Scientist: The target is a DUF2795 domain-containing protein from Pseudomonadota: MNDILNRIKQNHREPSEQLSQAQEILRQSIPDEDKYQQIETLAKQAPSYEREQFGDLLSNLVLRSDSNGG

The starting antibody Fv is: VH: EVQLLESGGRLVQPGGSLTLSCAASGFTFRVYGSSWLRQAPGKGLEWVSGIHVATDAAYYAASVKGRFTISRDNSKNTLYLQMNSLTADDTAVYYCAKFTYDFSTGEMNTYWGQGTLVTVSS VL: DIQMTQSPSTLSASVGDRVNITCRASQSIENLLAWYQQKPGKAPKFLMYKASILQTGVPSRFSGSGSGTEFTLTISSLQPDDFATYYCQHLDVVPWTFGQGTKVEIK

Here is the predicted structure of the unmutated complex.
Amino acid sequence: MNDILNRIKQNHREPSEQLSQAQEILRQSIPDEDKYQQIETLAKQAPSYEREQFGDLLSNLVLRSDSNGG
Amino acid sequence: EVQLLESGGRLVQPGGSLTLSCAASGFTFRVYGSSWLRQAPGKGLEWVSGIHVATDAAYYAASVKGRFTISRDNSKNTLYLQMNSLTADDTAVYYCAKFTYDFSTGEMNTYWGQGTLVTVSS
Amino acid sequence: DIQMTQSPSTLSASVGDRVNITCRASQSIENLLAWYQQKPGKAPKFLMYKASILQTGVPSRFSGSGSGTEFTLTISSLQPDDFATYYCQHLDVVPWTFGQGTKVEIK
Repeated sequence: MNDILNRIKQNHREPSEQLSQAQEILRQSIPDEDKYQQIETLAKQAPSYEREQFGDLLSNLVLRSDSNGG
Repeated sequence: EVQLLESGGRLVQPGGSLTLSCAASGFTFRVYGSSWLRQAPGKGLEWVSGIHVATDAAYYAASVKGRFTISRDNSKNTLYLQMNSLTADDTAVYYCAKFTYDFSTGEMNTYWGQGTLVTVSS
Repeated sequence: DIQMTQSPSTLSASVGDRVNITCRASQSIENLLAWYQQKPGKAPKFLMYKASILQTGVPSRFSGSGSGTEFTLTISSLQPDDFATYYCQHLDVVPWTFGQGTKVEIK
């Protein structure tokens, strides 16, 4: 395979440290608003090629959120 | 007292370009997403593009991908839609919309502007 | 992309009638469905979200049901103010597509 094909096939097979931390936060038993704020902070530090992945995580958190338990 | 005001719609020739603006005011709750929608004369609503406020992740309908660009300027509280390579199929009233959510009550809302007309014709 | 299909396209009804409008998604969207009302020359008005939760200020004669792929908007007793075009929209994965609309007309 030549270098051009390898560069075109590049993928995001390993998440950044920020995305990995965001996925961990989603598993925690804390209010969804707190999850949102923490993941939003991570998104600002993450590589720009992860914007859609973070957007999807944050959108899903809002769209599927129930009223928080405080 | 939420207000959204679209502007920039006008008559353009096929192949032309145009930038739409949407000025927002009066929001006392957090906006989580902003979008452009359109409605061709006598037709239904079509979602065109959206931007996630926290990440600036941008999303496009297939019909406009590669031709349209959504962006925003936080200092002016303004949403933009850059439209290139316009065709007659892009003739529509364009609306901006903003999505709000209240984590404490679970209440969602979507606020719409009044629209701006784009006509693509020779 | 998720496609939203509404039926009927046009519905003729009288004041006082019970009206049902259906919306079908091409794949499950759970309960992530919104309904809008639009009158000629006006922007759409947000009626309800999560398939069944009424927006503040929407009359209680409006109700919604369904989950997964099949959804219904019901107007229990049609009023003069309710003659309009109604749209469903999914709020699952982007793009957030609309149904093609249902026009409710006076008979």

Where does it sit?

Colleague: On a mostly helical site, where Y36, F54, L58, V62 and L63 lie among charged residues such as E40 and R64. Target residues have no prefix, while H: and L: mark the binder's heavy and light chains, each numbered sequentially. Every structure and outcome here is computed, not measured.

Scientist: Rate H:T55V+H:Y101F as positive, negative or null for predicted affinity.

Colleague: Positive, most likely, so both changes stay. In CDR-H2, valine trades threonine's contact with F54 for packing and a backbone hydrogen bond with R51. In CDR-H3, phenylalanine still lies against V62 and S65 but loses the hydrogen bond to S65. Each removes a hydroxyl, and neither can be credited alone.

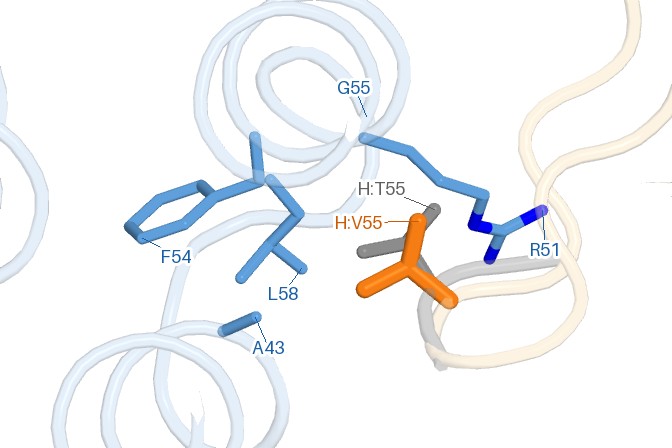
H:T55V near R51 and F54, with the old side chain gray, the new one orange and target residues blue. These views use one predicted model apiece and draw its polar contacts as dashes; a bond that most other predictions lack is treated as absent in the text.

Scientist: Is H:R30G+L:K50R predicted to bind more strongly?

Colleague: No, far more weakly. Glycine removes the CDR-H1 salt bridge to E40. In a different pose, L:R50 gains a salt bridge to D66 and contacts with V62 and L63, apparently without compensating.

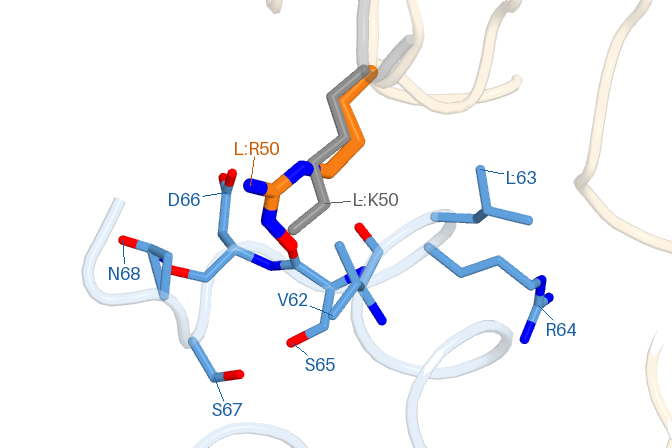
L:K50R near V62, S65 and D66, with the old binder laid onto the new pose.

Scientist: Describe how H:R30T+H:F101L compares with the best design so far.

Colleague: It is predicted to bind far more weakly, with no reliable placement. It gives up the arginine pairing with E40 and the ring against V62 and S65.

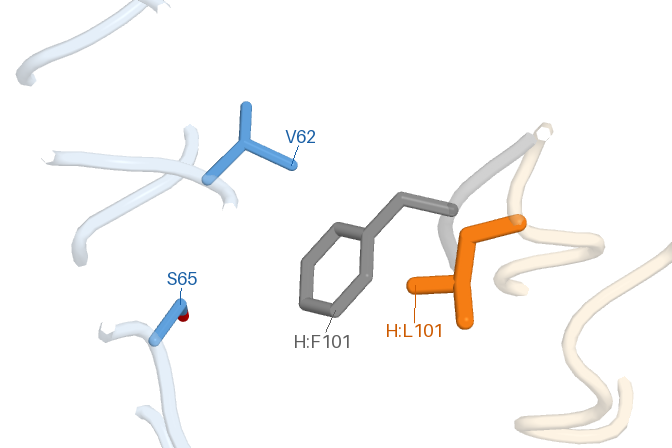
H:F101L beside V62 and S65, laid onto the earlier pose.

Scientist: I'm curious whether H:T105P holds the target more firmly.

Colleague: No, far less firmly in the prediction, and its position is uncertain. Threonine only grazes S67, so contacts explain little. Proline may distort the CDR-H3 backbone.

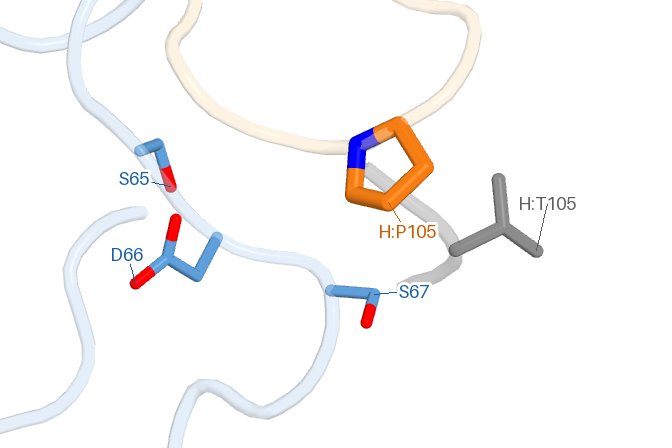
H:T105P near S65, D66 and S67, laid onto the earlier pose.

Scientist: With H:R30S+H:G106Y, would binding suffer?

Colleague: Yes, predicted binding suffers greatly. The E40 salt bridge disappears and the binder sits differently. H:S30 hydrogen-bonds to D56, while H:Y106, replacing a CDR-H3 glycine that skims S67, hydrogen-bonds to E40 and the G69 backbone. New bonds need not mean a better interface.

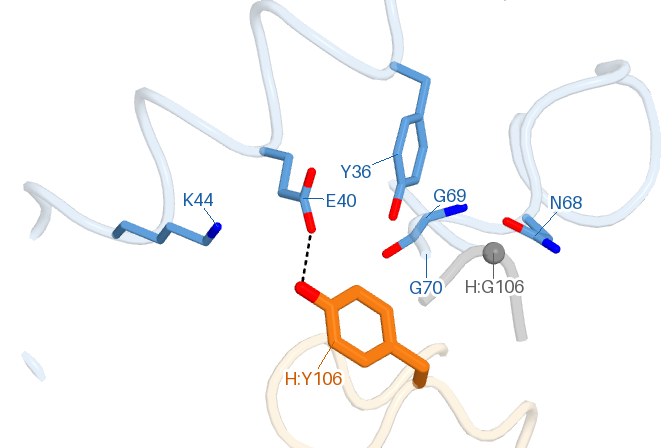
H:G106Y near E40 and G69, with the old binder laid onto the new pose.

Scientist: How does H:F103I rate for predicted affinity?

Colleague: Strongly negative, with no dependable pose. This CDR-H3 phenylalanine spans D32, E33, Y36, V62 and S65, a surface that the smaller, branched isoleucine probably cannot cover.

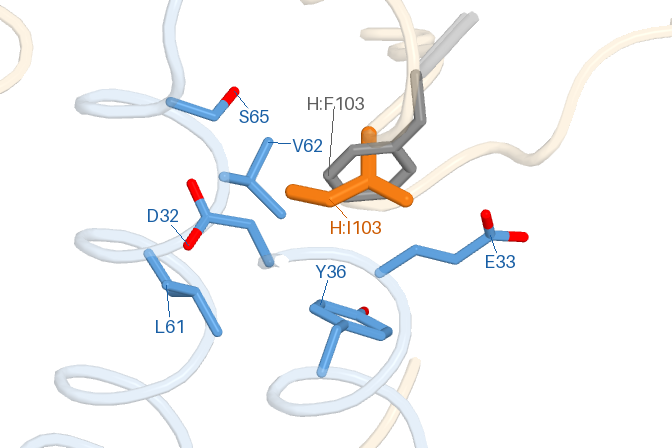
H:F103I among D32, E33, Y36 and V62.

Scientist: Is H:A57V+L:I53T expected to bind more strongly?

Colleague: Yes, and both changes carry forward. In CDR-H2, the larger valine reaches E52 as well as R51. H:V55 moves from R51 to F54 and G55, while H:Y59 loses its hydrogen bonds to E52 and D56. Neither residue at L:53, in CDR-L2, makes lasting contact. Better CDR-H2 packing is plausible, but the changes are not separated.

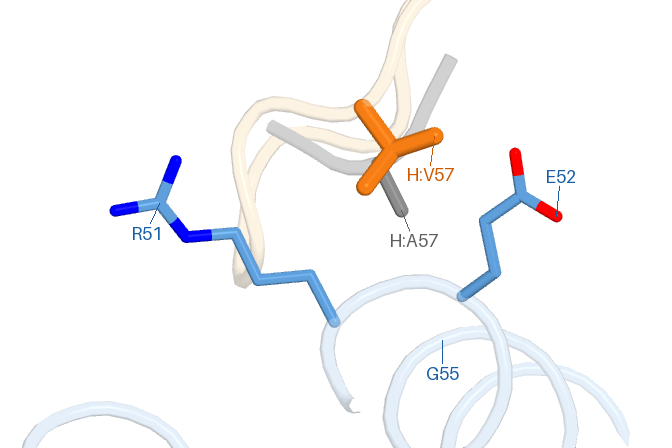
H:A57V beside R51, E52 and G55.

Scientist: How does H:R30T+H:F99Y compare with that design?

Colleague: Modelled binding is far weaker. The E40 salt bridge goes, as does the CDR-H3 packing of H:F99 against V62 and L63. The pose shifts, separating H:Y32 from Y36 and H:V55 from F54 and G55. A hydroxyl may suit the nonpolar patch poorly, though losing the arginine could be enough.

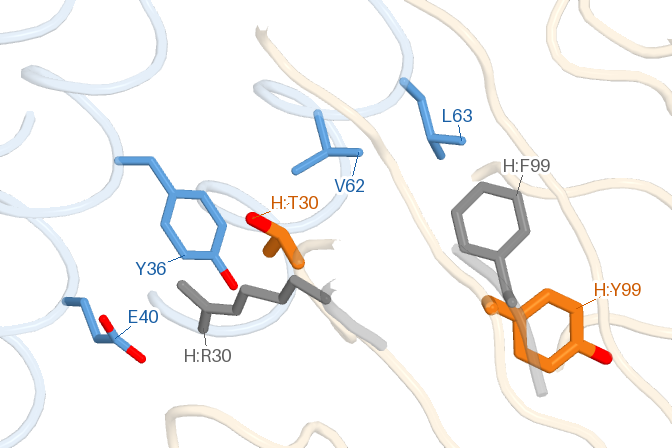
H:F99Y and H:R30T with Y36, E40, V62 and L63.

Scientist: Does L:V93M leave the target bound more firmly?

Colleague: No, about as firmly by prediction, so valine stays. It has no stable contact from CDR-L3, and methionine only brushes R7. L:E30 gains a salt bridge to R7 but approaches the like-charged D3, and H:V55 leaves F54, so the effects may cancel.

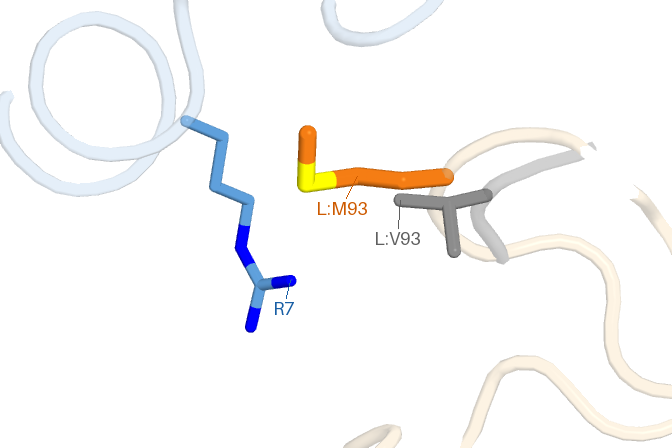
L:V93M near R7.

Scientist: Would binding suffer with H:R30L?

Colleague: Yes, severely, according to the prediction. Leucine cannot form the E40 salt bridge and merely grazes D56. The binder shifts, taking H:F99 and H:F103 off V62 and H:Y32 off Y36. This mutant isolates the arginine and suggests that it anchors the pose.

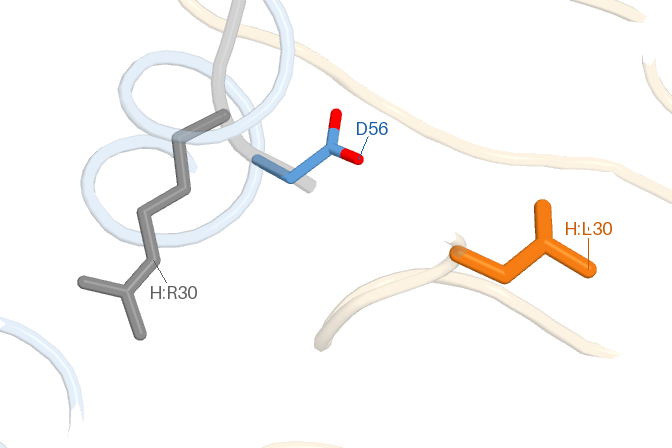
H:R30L near D56, with the old binder laid onto the new pose.

Scientist: Rate H:F99W+L:L32V for predicted affinity.

Colleague: Negative, most likely. Tryptophan keeps the contacts with V62 and L63, and the shorter CDR-L1 valine keeps those with L63 and R64. Despite gains at Y36 and E52, H:H52 loses its hydrogen bond to G55 and H:V55 leaves F54 and G55. The altered sizes may unsettle CDR-H2 indirectly.

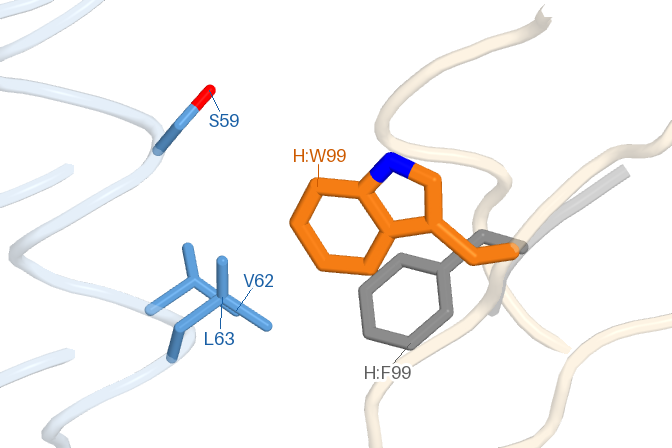
H:F99W beside S59, V62 and L63.

Scientist: Is H:F103H+H:G106Q predicted to bind more strongly?

Colleague: No, far more weakly, and it cannot be placed with confidence. Histidine puts a smaller, polar ring where phenylalanine meets Y36 and V62, and glutamine adds bulk near S67. Either could contribute.

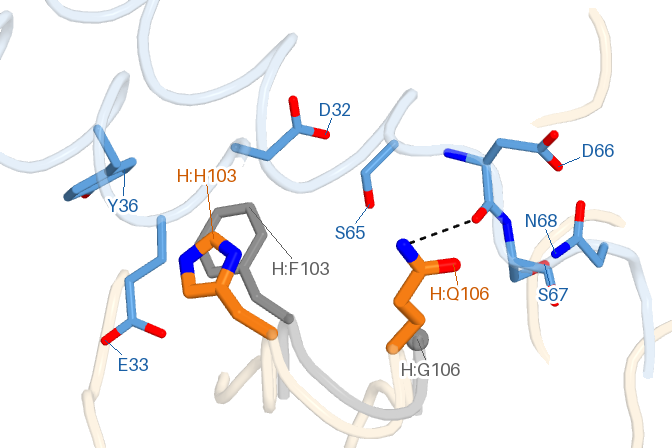
H:F103H and H:G106Q near E33, Y36 and S67.

Scientist: Describe L:P95I against the best design so far.

Colleague: It is predicted to bind more tightly and is kept. Neither residue at this CDR-L3 position holds a target contact. Elsewhere, H:A54 gains Y36, H:F103 gains S65, and L:K50 hydrogen-bonds to the L63 backbone. H:F99 loses L63, while L:L32 and L:D92 lose R64. Removing proline may let the loop settle differently, but the contacts give no clear explanation.

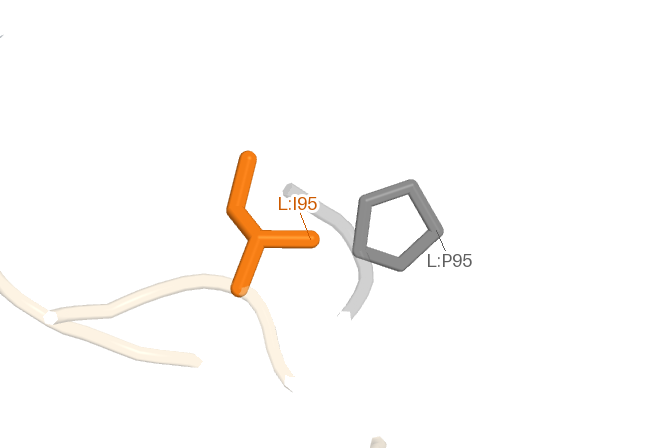
L:P95I, with no target residue close enough to draw.

Scientist: I wonder whether H:G106T holds the target more firmly.

Colleague: No, the modelled hold is about the same, so glycine stays. Threonine rests against D66 where glycine skims S67, with no evident benefit.

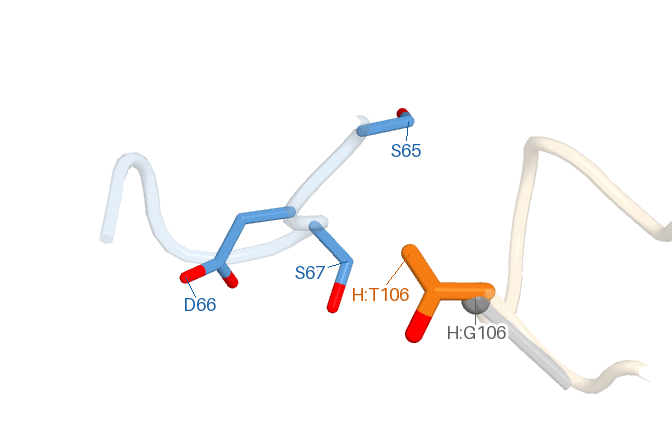
H:G106T beside S65, D66 and S67.

Scientist: Would H:A58P+L:V93I hurt binding?

Colleague: No, it is expected to hold steady, and the pair is not kept. H:58 in CDR-H2 has no persistent contact either way. In the best design so far, L:V93 now lies against S59, V62 and L63, and the similar isoleucine does likewise.

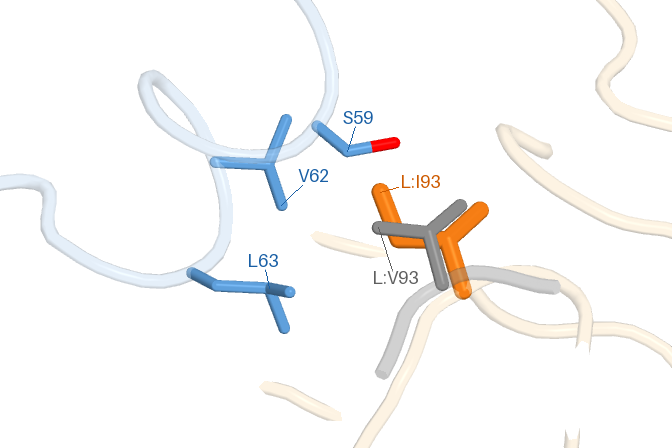
L:V93I against S59, V62 and L63.

Scientist: Rate the predicted effect of H:Y32Q+H:G106I on affinity.

Colleague: Null, most likely, so neither stays. Glutamine loosens the CDR-H1 packing against Y36 and V62. Isoleucine spreads over S65, D66 and S67, and H:R30 picks up Y36, possibly offsetting that loss.

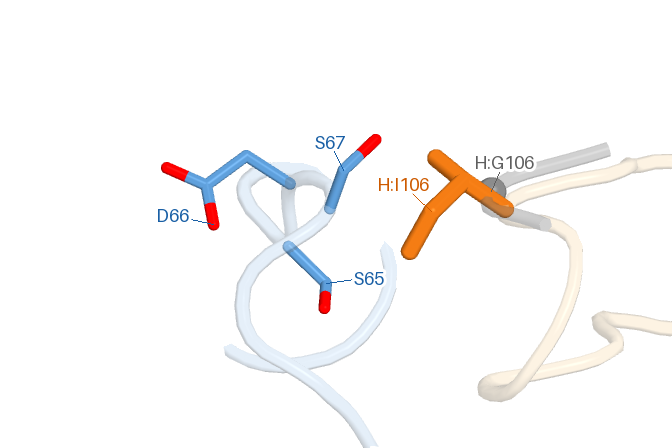
H:G106I alongside S65, D66 and S67.

Scientist: Is H:T105F+L:L32Q predicted to bind more strongly?

Colleague: No, it appears comparable and is set aside. Phenylalanine, like threonine, hardly reaches S67, and glutamine replaces leucine's packing against L63 with glancing contacts to L63 and R64. Tolerance of a large ring at H:105 suggests that proline's problem is backbone geometry.

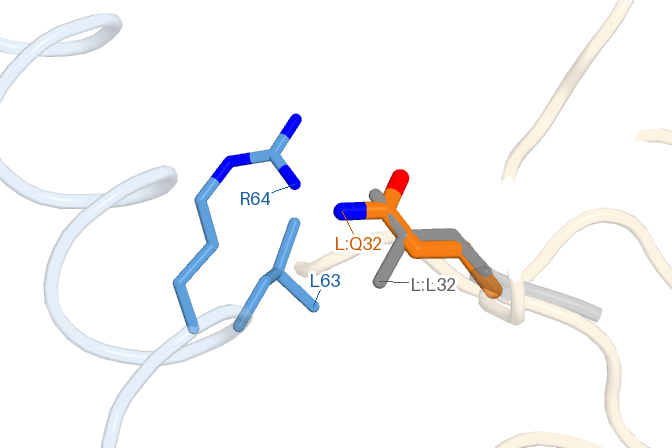
L:L32Q near L63 and R64.

Scientist: Which design is best overall?

Colleague: H:T55V+H:A57V+H:Y101F+L:I53T+L:P95I, which has a confidently modelled interface and is predicted to bind far better than the start: VH: EVQLLESGGRLVQPGGSLTLSCAASGFTFRVYGSSWLRQAPGKGLEWVSGIHVAVDVAYYAASVKGRFTISRDNSKNTLYLQMNSLTADDTAVYYCAKFTFDFSTGEMNTYWGQGTLVTVSS VL: DIQMTQSPSTLSASVGDRVNITCRASQSIENLLAWYQQKPGKAPKFLMYKASTLQTGVPSRFSGSGSGTEFTLTISSLQPDDFATYYCQHLDVVIWTFGQGTKVEIK

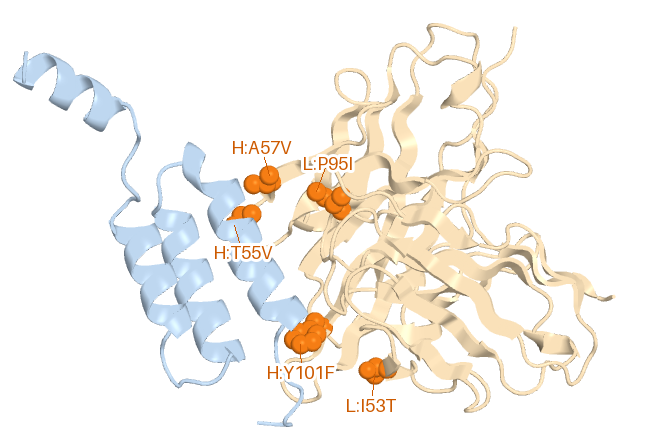
The final complex, with the target pale blue, the binder pale orange and the changed side chains as orange spheres.

Scientist: What does this target want from a binder?

Colleague: The predictions most clearly favor arginine at H:30, paired with E40, and phenylalanine at H:103, across Y36 and V62. They also favor a design with phenylalanines at H:99 and H:101 around V62 and valines at H:55 and H:57 along R51 to G55, though that evidence comes from paired changes. Isoleucine is preferred to proline at L:95, probably indirectly.

Extra contacts from H:106 or a larger side chain at L:93 bring no clear gain. The predictions argue against replacing H:R30, putting a smaller or more polar residue at H:103, or introducing proline at H:105.